Engineer: The target is a DUF192 domain-containing protein from Cyanophyceae: MLVFLEQRWLQRLAIAVIPLSILGLSCRGQAESDRAQYLPIGAEVKIGGQRLELEVAATPAQQARGLMFRPRLADNRGMIFPFSQARPVSFWMFNTPEPLDMIFLYQGEVRAIVREVPPCLAMPCPSYGPALVPIDAVIELRAGRSQELGLNRGDRLNVQFLQPVGQTVPTSQEP

The starting minibinder is: MDKSDKYRLVFVVEGDETYYAIFKAKGDYPISRFILSDNGEYDVLYSGLTEEEAQKKMEELLKQ

In silico complex, binder last:
């Protein structure tokens, strides 16, 4: 609710000059999905009795891209953004075509959840989060998933980081 | 730097409180999924704003 209202007033500022057609948006959506980043599953977490598989955005370049251009995530999939040093962060939805839930962690504790964060198709885009408290990881799931799983602030998650798939495969699949 | 890259509206969620803040970039930084408020790349220009105050201030900043 609150996130949706924020996006509307920002769009009034930015887009009032150029009306967009539904056809243009449809074409842009297809081309933009080809620009998506797909990372190996490198972590798992159990939430509400469900096992979720997480792509790990480990490098600065991977974290900067995140889920930009990604189509809707499956119910058992997400992306985790680990930080080697806990720090205040806030996340945005620029070039992110599907709504997401953002889960902010510190030492396994859920410090904040921003649910059903809307897409942002054109600048300016707001950011979201507990920007003033230290966070050491963020998990993004498809919108609504955190509520379906019964996840709340204060819950503790045990994120299990895994060895990258393909590093141990006998056939050479490594780039 | 594009003005839409320079100012960031942040919906802050901290414990049971929510409010809006506006961050100002101190230089030209690559487009990124997130911002780090403690690393010197952004200044907190306004904080503790209501939604209406934040909307008005962002409109003014982006139209300069």
């Amino acid at each position: 609710m609150l996130v949706f209202l924020e996006q509307r007033w920002l769009q009034r500022l930015a887009i009032a000059v150029i009306p967009l057609s539904i056809l243009g948006l449809s074409c842009r959506g297809q081309a933009e999905s080809d620009r998506a980043q797909y990372l190996p599953i490198g972590a798992e977490v159990k939430i509400g009795g469900q096992r979720l598989e997480l792509e790990v955005a480990a490098t600065p370049a991977q974290q900067a891209r995140g889920l930009m251009f990604r189509p809707r995530l499956a119910d058992n999939r997400g992306m985790i953004f680990p930080f080697s040093q806990a720090r205040p962060v806030s996340f945005w939805m620029f070039n992110t075509p599907e709504p997401l839930d953002m889960i902010f962690l510190y030492q396994g504790e859920v410090r904040a959840i921003v649910r059903e964060v809307p897409p942002c198709l054109a600048m300016p885009c707001p950011s979201y989060g507990p920007a003033l408290v230290p966070i050491d990881a963020v998990i993004e799931l498809r919108a609504g998933r955190s509520q379906e799983l019964g996840l709340n602030r204060g819950d503790r998650l045990n994120v299990q980081f895994l060895q990258p798939v393909g590093q141990t495969v006998p056939t050479s699949q490594e780039p | 730097m594009d003005k839409s890259d320079k100012y960031r509206l942040v919906f802050v969620v901290e414990g049971d409180e929510t409010y809006y803040a506006i961050f100002k970039a101190k230089g030209d930084y690559p487009i990124s999924r997130f911002i780090l408020s403690d690393n010197g790349e952004y200044d907190v220009l306004y904080s503790g704003l209501t939604e209406e105050e934040a909307q008005k201030k962002m409109e003014e900043l982006l139209k300069q």

Analyst: All structures and binding changes here are computed predictions, unconfirmed by measurement.

Engineer: The first step edits the binder with I35V/S37I/N39M. What happens?

Analyst: Binder Ile35 and Ser37 make backbone hydrogen bonds with target Ser90 and Pro88, respectively, while Asn39 only grazes target Arg87. Predicted affinity is higher, and this becomes the best design so far. The pairing slides by two residues: Ile37 takes over target Ser90, Met39 takes Pro88, and Val35 bonds with Ala64 and Trp92. Met39 also packs against target Pro88, Val89, Ser90 and Ala131. The new register probably fits better, though no single edit can be credited.

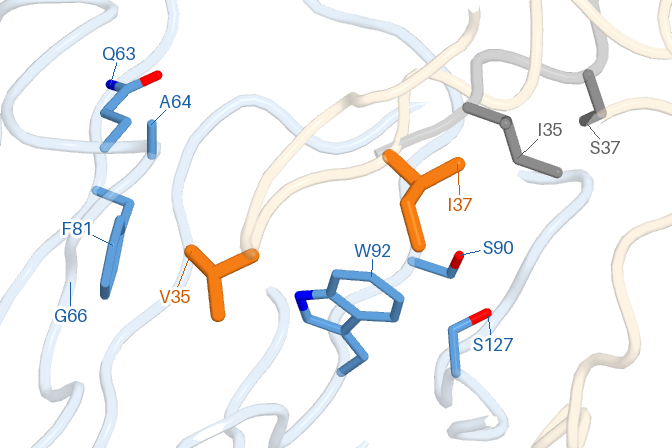
I35V/S37I, with old side chains in gray overlaid on the new pose, new ones in orange, and target residues including Ala64, Ser90 and Trp92 in blue. Dashes in these pictures mark polar contacts in a single prediction; the text goes by what most predictions agree on, which may be fewer bonds.

Engineer: What about D38W on that design?

Analyst: Binder Asp38 forms a salt bridge with target Arg87. The edit is predicted to weaken binding. Tryptophan rests against the arginine, but backbone bonds from binder Val35 to target Trp92 and from Ile37 to target Ser90 disappear. Bulk seems a poor substitute for the charge pair.

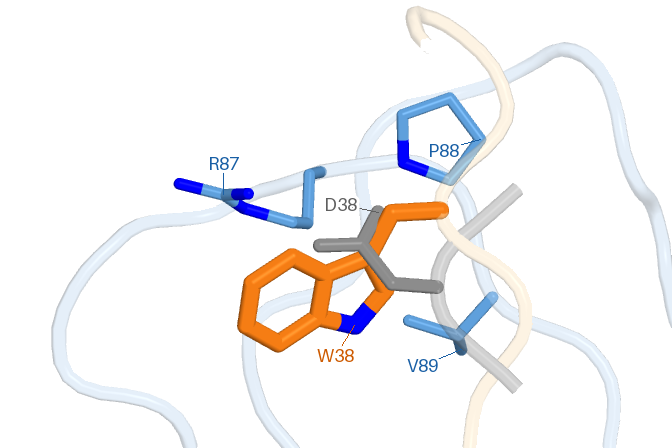
D38W beside target Arg87, Pro88 and Val89.

Engineer: And V10S/V13W/D38Q?

Analyst: Binder Val10 has only faint contacts, Val13 packs against target Ala112 and Val114 and bonds with Gly129, and Asp38 pairs with target Arg87. Predicted affinity is far lower, with no reliable bound arrangement. Tryptophan may crowd the valine's site, and glutamine lacks the charge, but their effects cannot be separated.

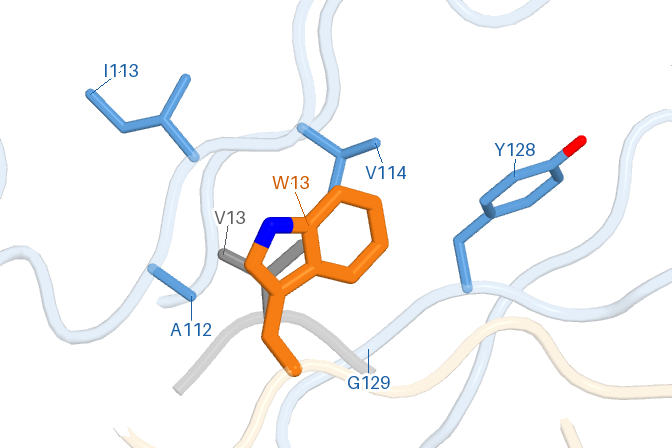
V13W near target Ala112, Val114 and Gly129.

Engineer: How does V12S/L36N/M39H fare?

Analyst: Binder Val12 brushes target Gly129 and Ala131, Leu36 sits against target Phe83, Val89 and Phe91, and Met39 covers the target's Pro88 region. This is expected to be a much weaker binder, and its placement is uncertain. Putting polar asparagine against a hydrophobic patch is one plausible cause.

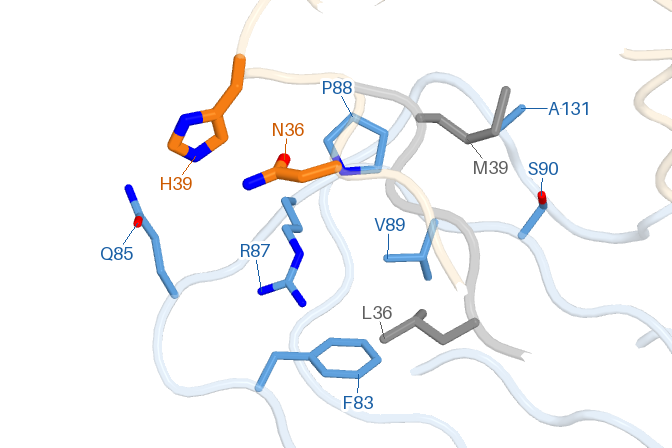
L36N/M39H overlaid on the earlier pose, near target Phe83, Pro88 and Val89.

Engineer: What does F34I/D38E/M39N do?

Analyst: Binder Phe34 touches target Ala64, Asp38 pairs with target Arg87, and Met39 lies along target Pro88 to Ser90. The combination is expected to hurt badly, and no dependable complex emerges. Glutamate keeps the charge but changes its reach, while asparagine offers less nonpolar surface than methionine. Any of the edits could contribute.

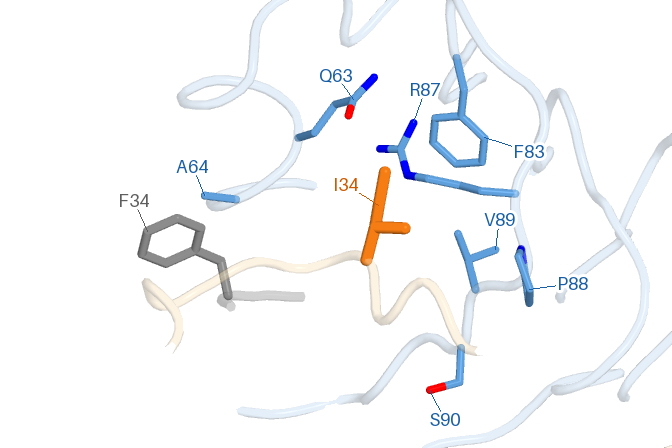
F34I overlaid on the earlier pose, near target Gln63, Ala64 and Phe83.

Engineer: And L9F/D16A/D38Y?

Analyst: Binder Leu9 bonds with the backbone of target Ser127, while Asp16 and Asp38 form salt bridges with target Arg153 and Arg87. The variant is far inferior by the score and cannot be placed with confidence. Removing both acidic partners is a likely reason, although the larger residue at binder position 9 may matter too.

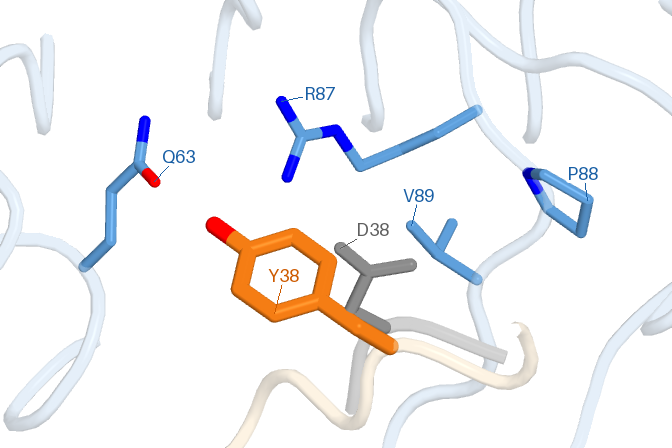
D38Y with target Gln63, Arg87, Pro88 and Val89.

Engineer: What comes of V10L/V12R/I37R?

Analyst: Both binder valines only skim the target, and Ile37 pairs with the backbone of target Ser90. These edits are predicted to weaken binding greatly, leaving no trustworthy pose. The old contacts explain little, though added positive charge might be unwelcome on a face that already carries arginines.

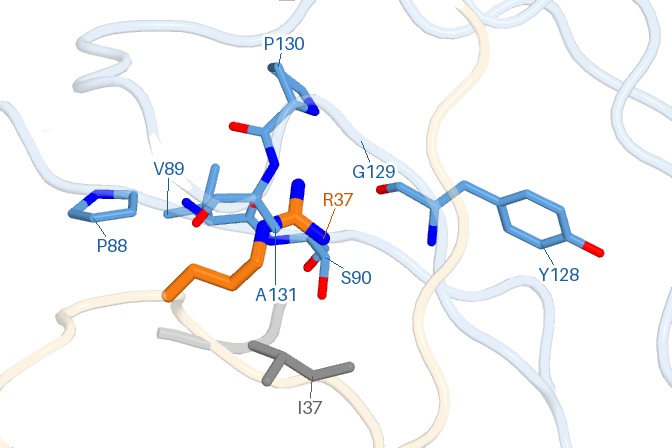
I37R overlaid on the earlier pose, near target Ser90, Tyr128 and Ala131.

Engineer: What about M39D alone?

Analyst: Binder Met39 bonds with the backbone of target Pro88 and packs against it, Val89, Ser90 and Ala131. Predicted affinity is lower. Aspartate finds no lasting contact, the binder shifts, and its Val35 loses the backbone bond to target Trp92. Methionine's long, nonpolar side chain probably helps hold this segment in register.

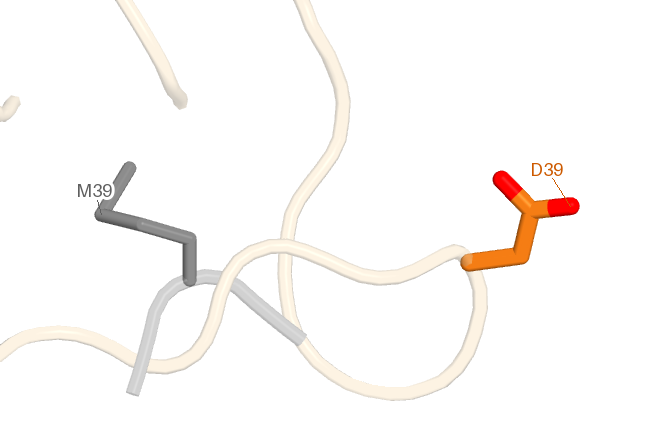
M39D, with the old binder overlaid on the new pose.

Engineer: And I37Q?

Analyst: Binder Ile37 engages target Ser90 through its backbone. Predicted affinity is about the same, so isoleucine stays. Glutamine keeps that bond, adds hydrogen bonds to target Ser90 and Ser127, and touches Trp92. The new bonds may only repay the cost of removing water from the polar groups.

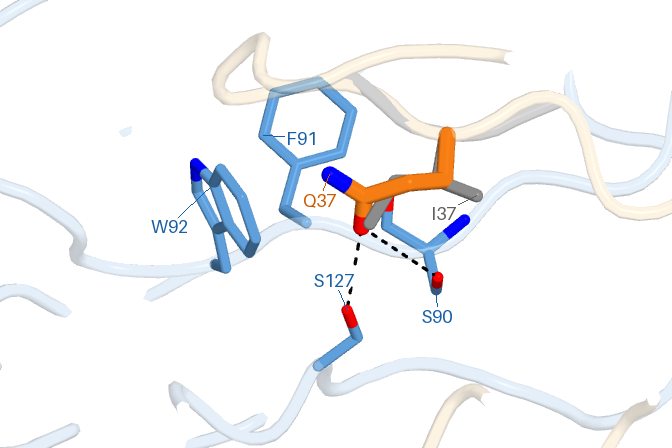
I37Q among target Ser90, Phe91, Trp92 and Ser127.

Engineer: How does F34S compare?

Analyst: Binder Phe34 leans on Ala64 in a target helix. The edit is predicted to strengthen binding greatly and joins the best design so far. Serine keeps that contact and adds a hydrogen bond, involving backbone, to target Trp92. Binder Val35 trades its packing on target Ala64 for Arg65, Met68 and Phe81. The smaller residue likely lets the loop settle more closely.

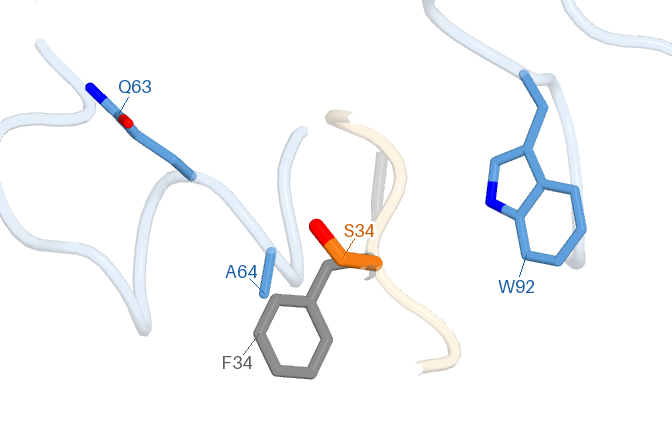
F34S near target Gln63, Ala64 and Trp92, with the old binder overlaid on the new pose.

Engineer: From there, what does R8L/L9F/F23Y do?

Analyst: Binder Arg8, Leu9 and Phe23 pack against target Trp92, Pro126 and Leu132, respectively. This step is expected to hurt. Phe9 preserves leucine's contacts, but Leu8 makes no stable contact, and Tyr23 hardly reaches target Leu132. Lost packing at binder positions 8 and 23 may be responsible, though neither edit is isolated.

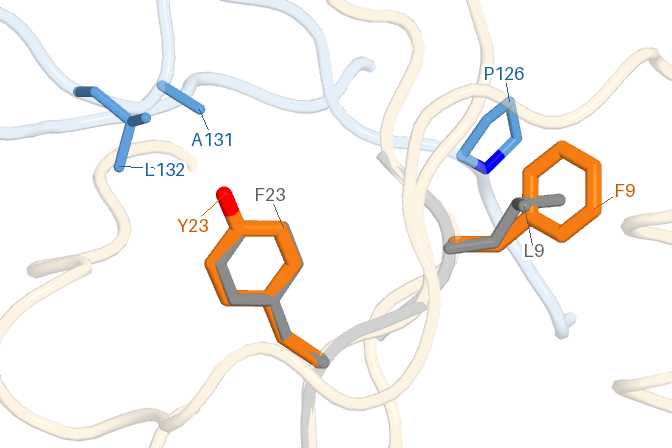
L9F/F23Y with target Pro126, Ala131 and Leu132.

Engineer: And D16L?

Analyst: Binder Asp16 makes the salt bridge to target Arg153. The variant is expected to be a weaker binder. Leucine still touches the arginine but cannot complement its charge, and binder Val35 loses contact with target Phe91. As at binder position 38, packing against an arginine appears to be worth less than pairing with it.

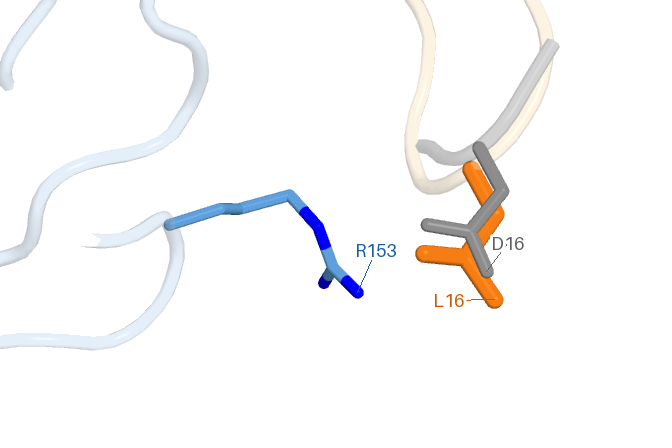
D16L beside target Arg153.

Engineer: What happens with F11L/S34A/I37P?

Analyst: Binder Phe11 packs against target Tyr128 and bonds with the backbone of Ser127 and Gly129. Binder Ser34 and Ile37 both contact target Trp92, and Ile37 pairs with target Ser90. Predicted affinity is much lower, with no convincing pose. Proline lacks the amide hydrogen used in strand pairing, making it a suspect, but the other edits may share the blame.

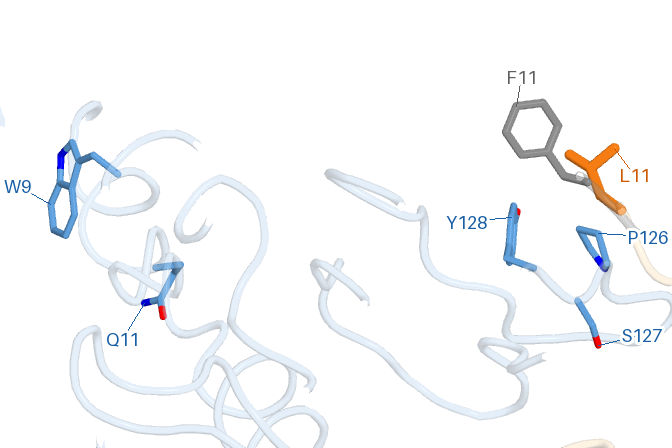
F11L near target Pro126, Ser127 and Tyr128.

Engineer: What about S4A?

Analyst: Binder Ser4 lies in a loop that just brushes target Met123. Predicted binding is essentially unchanged, and the edit is not kept. Alanine only grazes target Met123 and Pro124, so the position seems peripheral.

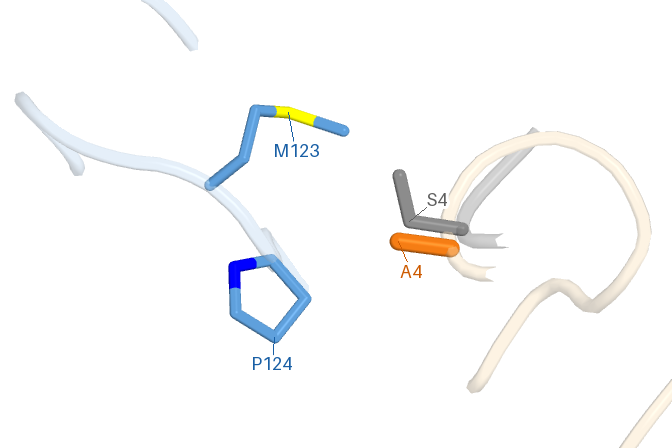
S4A next to target Met123 and Pro124.

Engineer: And S4E/I37T/S47T?

Analyst: Binder Ser4 skims target Met123, Ile37 contacts target Ser90 and Trp92, and Ser47 has no persistent target contact. The variant is inferior by the score. Thr37 keeps the backbone bond but loses the packing on target Trp92, while binder Glu4 and Thr47 make no lasting contacts. That lost packing may matter, though the cause is not isolated.

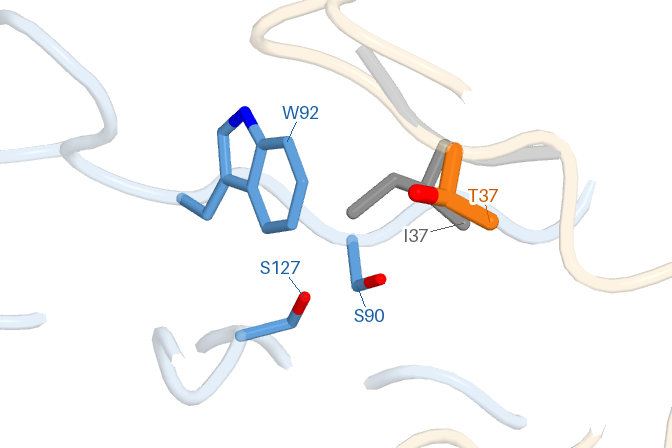
I37T with target Ser90, Trp92 and Ser127.

Engineer: How does D5K/I31F/G40S fare?

Analyst: Binder Asp5 and Gly40 lightly touch target Met123 and Pro88, respectively, and Ile31 has no stable contact. The step is expected to help and gives the new best design so far. Binder Phe31 now packs against target Trp92, although Val35 stops doing so, and Ser40 rests on target Pro88. Binder Lys5 has no steady partner. Both the aromatic contact and the added loop packing could contribute.

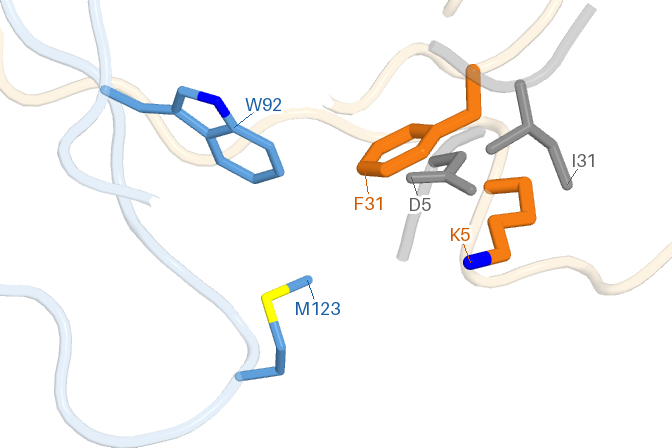
I31F/D5K with target Trp92 and Met123.

Engineer: What does R8M/V35D/I37K do?

Analyst: Binder Arg8 now only grazes target Trp92. Binder Val35 bonds with target Ala64 and Trp92 and nestles against Arg65, Met68 and Phe91, while Ile37 contacts target Ser90 and Trp92. The edits are predicted to weaken binding sharply, and no reliable pose remains. Burying aspartate in the valine's largely nonpolar site is a plausible cause, though it is not tried alone.

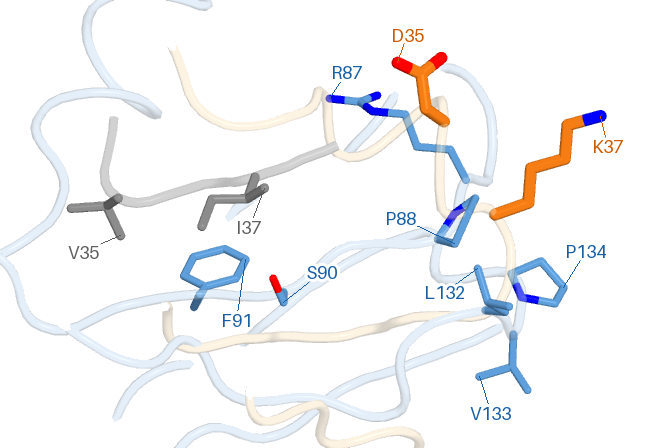
V35D/I37K overlaid on the earlier pose, near target Arg87, Ser90 and Phe91.

Engineer: Which design is best overall?

Analyst: The one carrying D5K/I31F/F34S/I35V/S37I/N39M/G40S, whose modelled interface is confident and whose predicted affinity is far higher than at the start: MDKSKKYRLVFVVEGDETYYAIFKAKGDYPFSRSVLIDMSEYDVLYSGLTEEEAQKKMEELLKQ

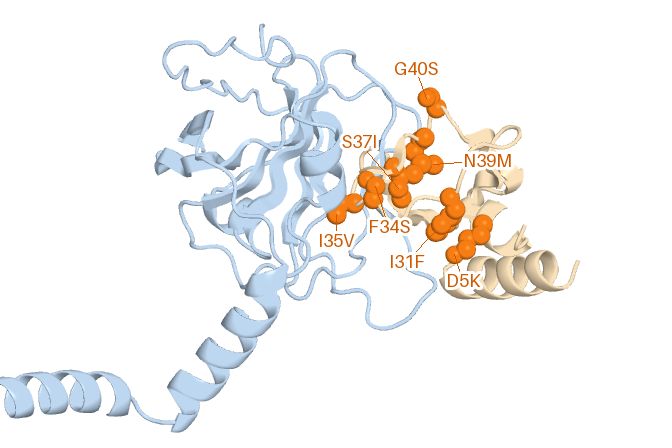
The final complex, with the target pale blue, the binder pale orange and the side chains changed from the start as orange spheres.

Engineer: So what does this target want from a binder?

Analyst: The predictions favor backbone pairing along two target strands. Binder Leu9, Phe11 and Val13 follow target Ser127 to Gly129, with hydrophobic side chains against Pro126, Tyr128 and Val114. Binder Val35, Ile37 and Met39 pair with target Trp92, Ser90 and Pro88.

Around that second segment, they favor a small serine at binder position 34 and nonpolar side chains at 35, 36 and 39, facing target Met68, Phe83, Val89 and Phe91. Binder position 37 accepts isoleucine or glutamine, both able to reach target Trp92, and an aromatic residue at 31 may help cover that ring. Binder Asp16 and Asp38 supply the charges for target Arg153 and Arg87.

The predictions disfavor trading those aspartates for hydrophobic residues, restoring phenylalanine at binder position 34, or putting aspartate at 39. Less certainly, since the edits come in groups, they argue against polar or charged residues at 35 and 36, proline or positive charge at 37, and a bulky ring at 13.